Biochemist: How does a binder cover exposed aromatic rings while also satisfying the carboxylates and amides around them? That is the problem at this site on a Streptomyces peptidoglycan binding-like domain-containing protein.

The target sequence: MNPCDDYAAVETAAGTVWLPVCSGTDTTCELRWEHQGPEHKSPAALALQVSLNQCYNQGLTEDGYFGPVTEAALKRVQAQIGAFVDGVYGPFTRDAMLHAGTWGDERIRYNGPGGT

The starting nanobody: QVQLVESGGGLVQPGGSLRLSCAASGFTVEDYYMYWVRQAPGKGPEWLSHMSHNLGFTKYTDSVKGRFTISRDNAKNTLYLQMNSLKPDDTAVYYCVARDSTSYRLYYWGQGTQVTVSS

Structure prediction before any mutation:
Amino acid sequence: MNPCDDYAAVETAAGTVWLPVCSGTDTTCELRWEHQGPEHKSPAALALQVSLNQCYNQGLTEDGYFGPVTEAALKRVQAQIGAFVDGVYGPFTRDAMLHAGTWGDERIRYNGPGGT
Amino acid sequence: QVQLVESGGGLVQPGGSLRLSCAASGFTVEDYYMYWVRQAPGKGPEWLSHMSHNLGFTKYTDSVKGRFTISRDNAKNTLYLQMNSLKPDDTAVYYCVARDSTSYRLYYWGQGTQVTVSS
Repeated sequence: MNPCDDYAAVETAAGTVWLPVCSGTDTTCELRWEHQGPEHKSPAALALQVSLNQCYNQGLTEDGYFGPVTEAALKRVQAQIGAFVDGVYGPFTRDAMLHAGTWGDERIRYNGPGGT
Repeated sequence: QVQLVESGGGLVQPGGSLRLSCAASGFTVEDYYMYWVRQAPGKGPEWLSHMSHNLGFTKYTDSVKGRFTISRDNAKNTLYLQMNSLKPDDTAVYYCVARDSTSYRLYYWGQGTQVTVSS
């Protein structure tokens, strides 16, 4: 599975959400701690941090660094929503969690590429 | 106090260009998520472009991608929207909007600037 390297505004029936993507608009991708230092910033990690904060009150610094603090927050959320608790953001966790709307304080489920 | 003041709107022919400015005071633009939002007559607000705070990542809605460019000048504490290849459908009031990176619910709006694209 390709790593998520960016984020995009993705339309759903309930509204538009920020999602991690690869190859421009592909939402089938993964994010994980790469064990690099905090200088390794990612737009994809930023989008995940925003959703974890807005939808799950995780209190992350929105710095685009997927590090041990972000991994721990993701594991807490995975446990809460019934996803596999591995600290890896992928299609299963993507579909199980709420995501920050592109505008305002909306919290919206994404149901996969075909599931609007 | 947070203030946002837009300028640079006006009447332009299709295919023309405009550059909107948003002068900010009461906060540093690079500490906030910044947006350009427009509202056409009879429609709800449409976000067009956003810039993340210190990281400076930019995103665009599909209708303006490739035509509009968001930027900022941190020394002038000012956000810009360069609008090229303007179409009649771009006619709207354009707003600069700021969101504190520590509070996802608190948005500050400018007064808006009118852009009219007509032949």

Structural biologist: Every structure and outcome here is computed, and none has been tested experimentally. Numbering runs sequentially along each chain, without an antibody scheme. Each design is made from, and compared with, the best so far, which we call the reference.

Biochemist: The binder's L55, in CDR2, rests against target K41, L46 and D63. Should L55->V be considered a downgrade?

Structural biologist: Yes, a large predicted downgrade, with no reliable binding pose. Valine is shorter and branches nearer the backbone, so it may lose reach or disturb the loop.

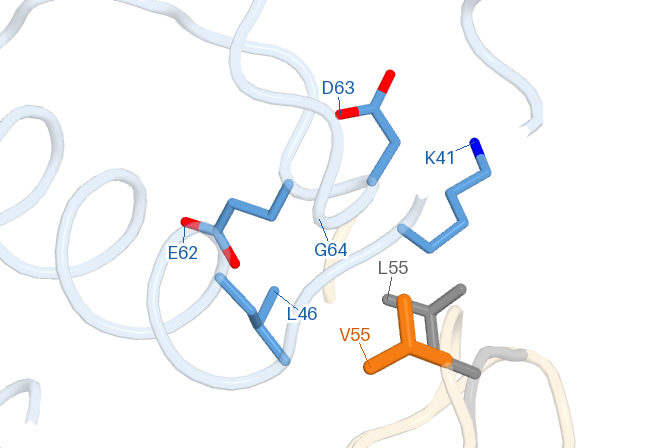
L55->V laid onto the earlier pose, with the old side chain gray, the new one orange, and target residues including K41, L46 and D63 blue. Dashes in these pictures mark polar contacts in a single prediction; the text counts only contacts that most of the models share.

Biochemist: Binder K59, also in CDR2, forms a salt bridge with target D6, hydrogen-bonds to the Y7 backbone and lies against Y7 and W18. What does K59->A do?

Structural biologist: Decline, and a steep one in the prediction, which cannot place the binder confidently. Alanine removes both the charged tip and the long aliphatic stem, and either may matter.

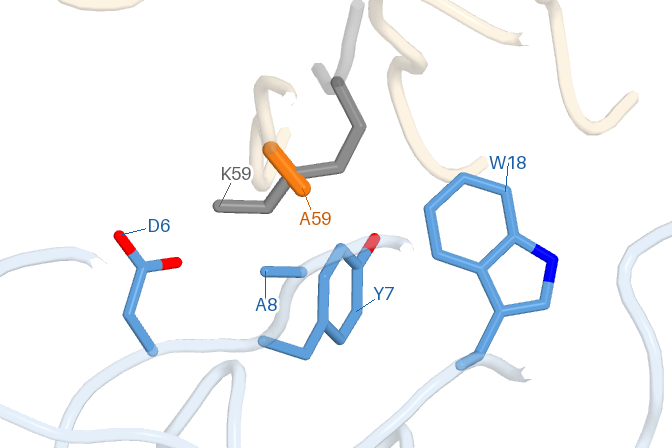
K59->A beside target D6, Y7 and W18.

Biochemist: In CDR1, Y35 touches target W103. With Y35->H, would binding get stronger?

Structural biologist: Yes, it is predicted to, and this becomes the reference. Histidine keeps that contact and hydrogen-bonds to the target's T102 backbone. Binder Y33 and Y107 gain contacts while L55 and F57 shed some, so the smaller ring may let the binder settle differently.

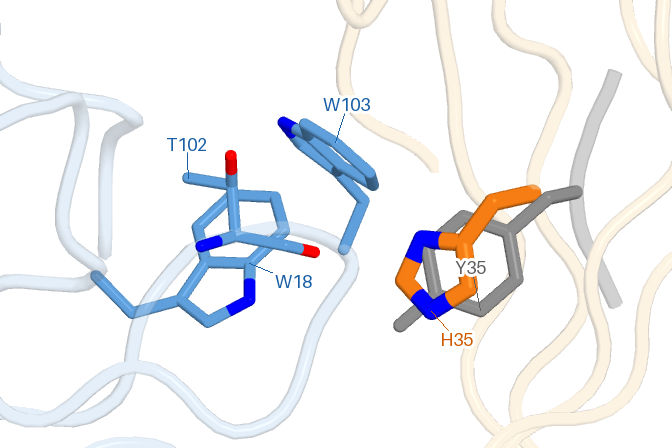
Y35->H beside target W18, T102 and W103.

Biochemist: CDR2's F57 covers target Y7, P43 and L46, and CDR3's Y104 meets target N53 and Q54. After F57->V with Y104->E, does binding go down?

Structural biologist: Yes, predicted binding falls sharply, and no convincing pose emerges. Losing a ring from a hydrophobic patch is a plausible cause, but this design cannot separate the two edits.

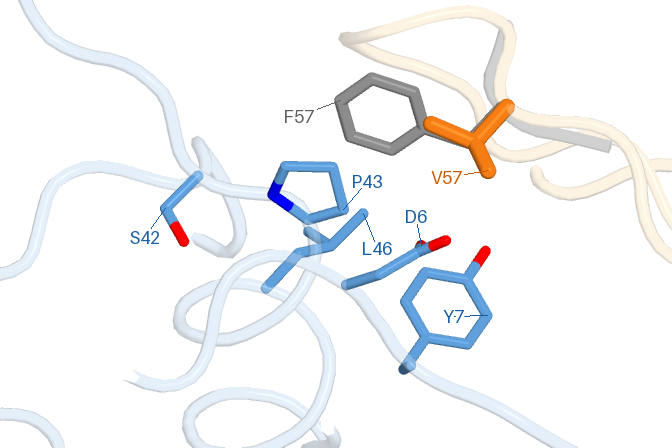
F57->V beside target Y7, P43 and L46.

Biochemist: H50, in CDR2, hydrogen-bonds to target Y7 and nestles against Y7 and W18. Does H50->F hold on as well?

Structural biologist: No, its modelled hold is far poorer and its placement uncertain. Phenylalanine cannot make that hydrogen bond, and its larger ring may crowd the site.

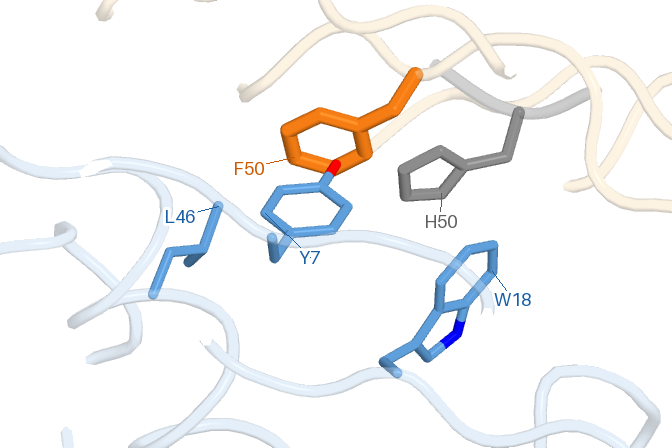
H50->F beside target Y7, W18 and L46.

Biochemist: Back to binder Y104, against target N53 and Q54. Is Y104->S a downgrade?

Structural biologist: No, essentially a lateral move in the prediction, so the reference stays. Serine makes no lasting target contact, which suggests the ring contributes little in this design.

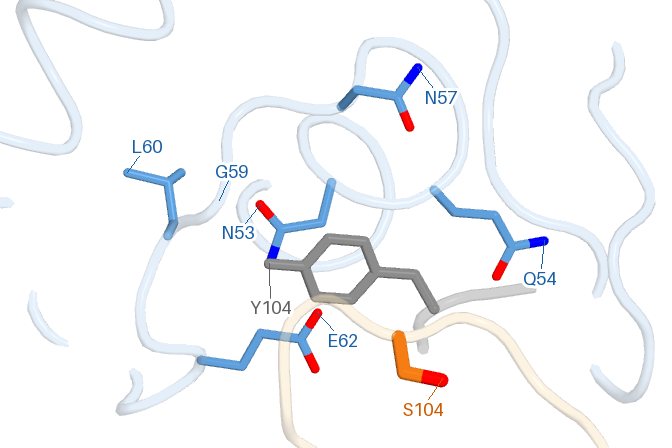
Y104->S beside target N53, Q54 and N57.

Biochemist: In CDR3, S101 has no stable contact, while Y107 lies against target W103, G104 and D105 and hydrogen-bonds to Q54 and the G104 backbone. A verdict on S101->G with Y107->W?

Structural biologist: Improvement, as computed, and both edits enter the reference. Glycine grazes target E62, and tryptophan covers target W103 and G104 without tyrosine's hydrogen bonds. A broader ring or a more flexible loop could be responsible.

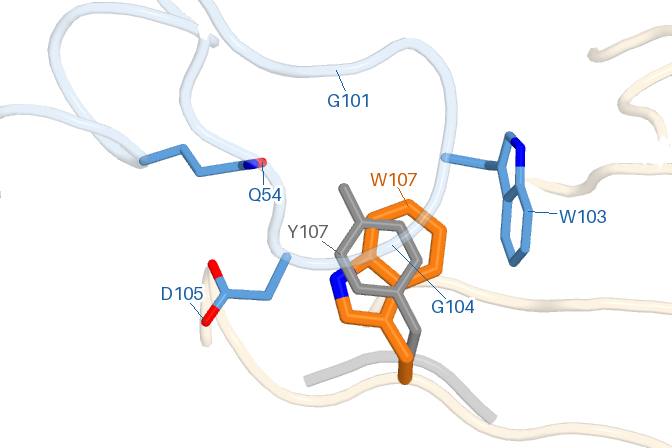
Y107->W beside target Q54, W103, G104 and D105.

Biochemist: Binder F57 now touches target Y7, S42, P43 and L46. Would F57->P strengthen binding?

Structural biologist: No, it is expected to weaken greatly, with no dependable pose. Proline removes the aromatic surface and restricts the backbone, possibly distorting CDR2.

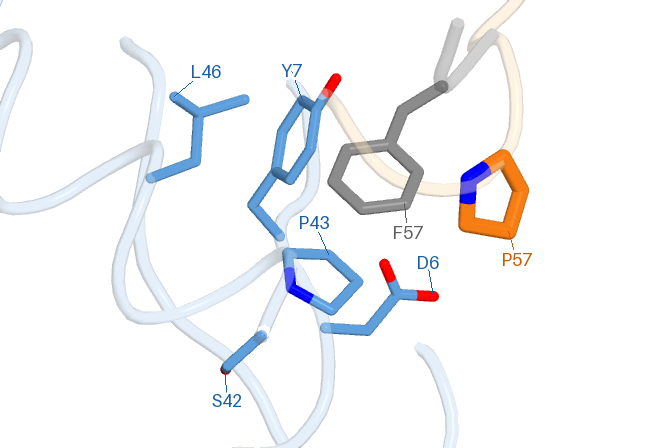
F57->P laid onto the earlier pose, beside target Y7, P43 and L46.

Biochemist: Binder W107 sits on target W103 and G104. After W107->Y, with binder G101 retained, does binding drop?

Structural biologist: Yes, predicted binding drops, although the hydrogen bonds to target Q54 and the G104 backbone return. This isolates tryptophan's contribution: its broad surface seems worth more here than those bonds.

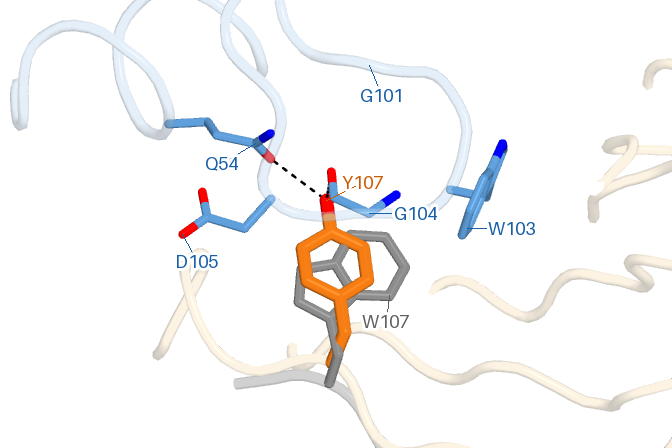
W107->Y beside target Q54, W103, G104 and D105.

Biochemist: S52, in CDR2, only brushes target Y7 and L46. Does S52->P keep the same grip?

Structural biologist: No, the computed grip is much weaker, with no trustworthy pose. Such light contacts don't explain that, but proline may be incompatible with the loop's shape.

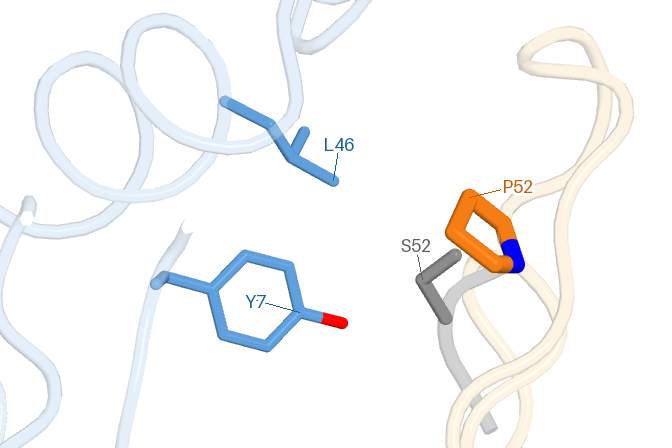
S52->P beside target Y7 and L46.

Biochemist: Binder F57 lies over target Y7, S42, P43 and L46, and binder G101 just reaches target E62. Is F57->R with G101->A a step down from the reference?

Structural biologist: Yes, a predicted step down. Arginine keeps target Y7 and P43 and forms a salt bridge with D6, but loses S42 and L46. Alanine still skims target E62. The charge pair may not repay the lost packing, though alanine could share the blame.

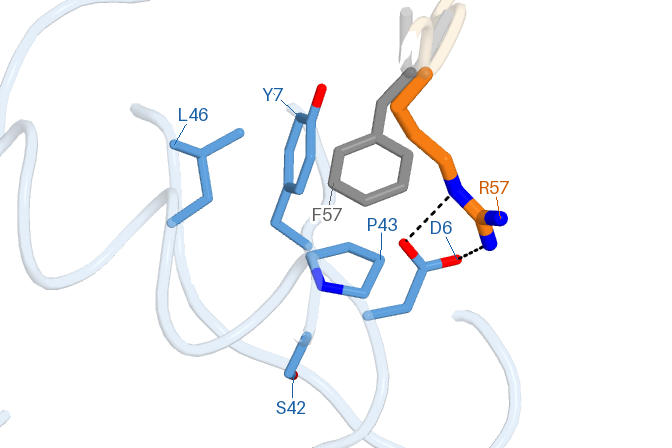
F57->R beside target D6, Y7, P43 and L46.

Biochemist: H53, in CDR2, hydrogen-bonds to the backbone of target E62. Your verdict on H53->K?

Structural biologist: Improvement, by prediction, making this the reference. Lysine gives up the hydrogen bond and lies against E62. No salt bridge appears, but a positive charge may suit this acidic neighbourhood.

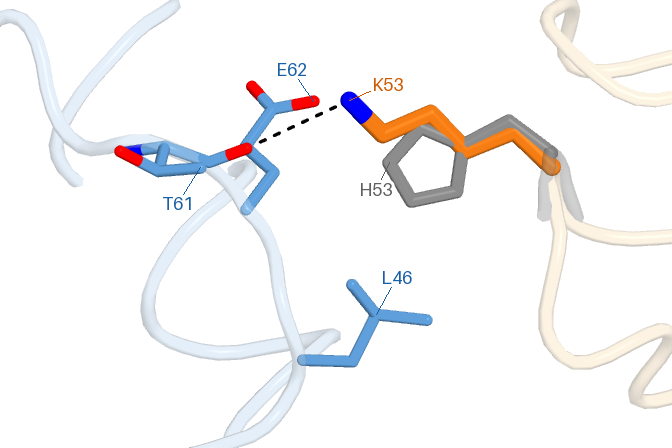
H53->K beside target L46, T61 and E62.

Biochemist: Binder Y104 now touches target N53, Q54 and N57, with a hydrogen bond to N57. Would Y104->S bind more strongly in this setting?

Structural biologist: No, modelled binding weakens. Serine again finds no steady partner, and binder Y33 and H35 lose packing, although binder R105 gains contacts with target Q54 and E62. Tyrosine makes more contacts in this reference, which may be why a previously neutral edit now costs something.

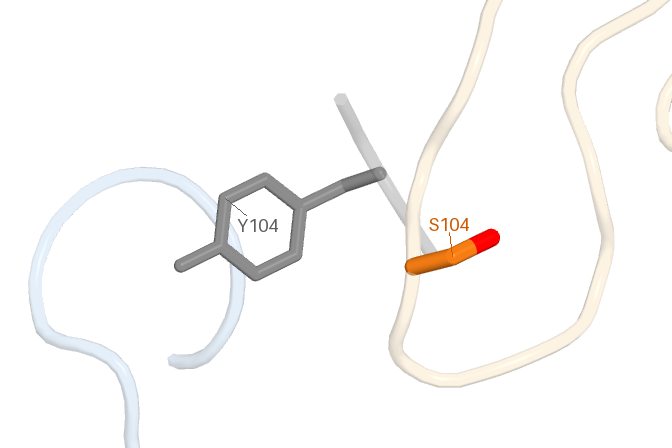
Y104->S, with the old binder laid onto the new pose and no target residue near enough to draw.

Biochemist: Y33, in CDR1, leans on target V50 and hydrogen-bonds to E62. Does binding fall after Y33->R?

Structural biologist: Yes, the predicted fall is large. Arginine keeps target V50, hydrogen-bonds to Q54 and forms a salt bridge with E62. However, binder R99 loses its own bridge to E62, and binder W47 and Y104 also lose contacts. The two arginines probably compete for one carboxylate.

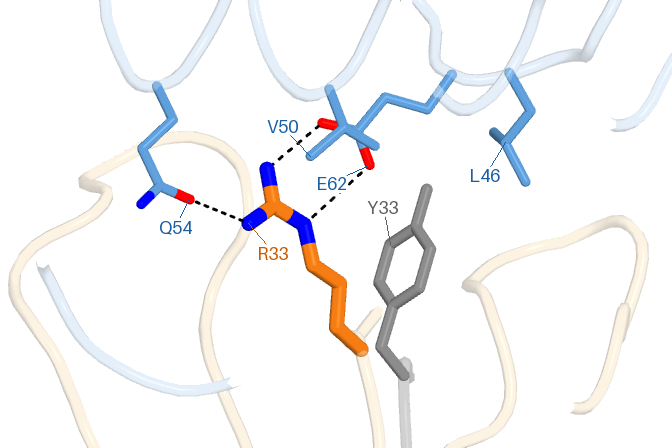
Y33->R beside target V50, Q54 and E62.

Biochemist: The binder's R105, in CDR3, sits near the target's R107. Does R105->H hold on as well as the reference?

Structural biologist: Yes, even better in the prediction, so it becomes the reference. Histidine fits against target Q54 and D105 and hydrogen-bonds to N57, D105 and R107, while binder Y104 loses its bond to N57. It likely replaces charge repulsion with a polar network.

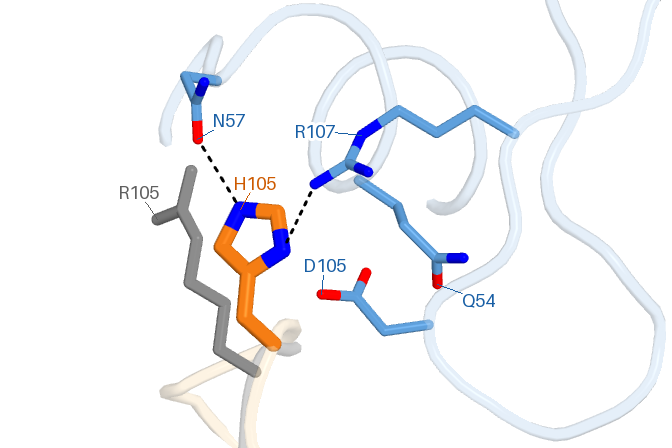
R105->H beside target Q54, N57, D105 and R107.

Biochemist: Binder H35 now makes only glancing contact with target W18, T102 and W103. How would you sum up H35->Y?

Structural biologist: Decline, a large predicted one, with no secure pose. The starting design accommodates tyrosine, so the accumulated edits may leave less room for it.

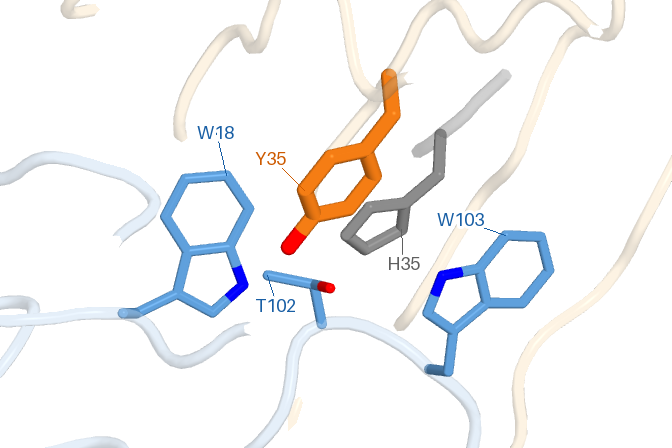
H35->Y beside target W18, T102 and W103.

Biochemist: Which design comes out best overall?

Structural biologist: The one carrying Y35->H, H53->K, S101->G, R105->H and Y107->W. It is predicted to be far better than the start, with a confidently modelled interface.

Its sequence: QVQLVESGGGLVQPGGSLRLSCAASGFTVEDYYMHWVRQAPGKGPEWLSHMSKNLGFTKYTDSVKGRFTISRDNAKNTLYLQMNSLKPDDTAVYYCVARDGTSYHLWYWGQGTQVTVSS

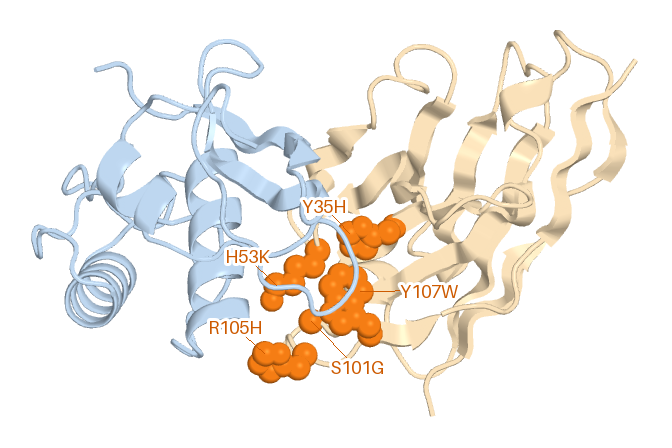
The whole final complex, with the target pale blue, the binder pale orange and side chains that differ from the start as orange spheres.

Biochemist: So what does this target want from a binder?

Structural biologist: The predictions favor broad hydrophobic cover. Binder W107 and framework V37, P45, W47 and W109 surround target W103, while binder F57 covers target Y7, P43 and L46. Beside target Y7 and W18, they favor side chains that both pack and hydrogen-bond, namely binder H50 and K59, with K59 also pairing with target D6.

Around target E62, the favored binder residues are Y33, K53 and R99. Near target Q54 and N57, they are an aromatic Y104 and a compact, polar H105. Binder position 35 does better with histidine than tyrosine, whereas G101 has no separately established benefit.

In the binder, the predictions disfavor proline at 52 or 57, valine at 55, alanine at 59, phenylalanine at 50, and arginine where it faces a like charge, as at 105, or may compete for an occupied carboxylate, as at 33.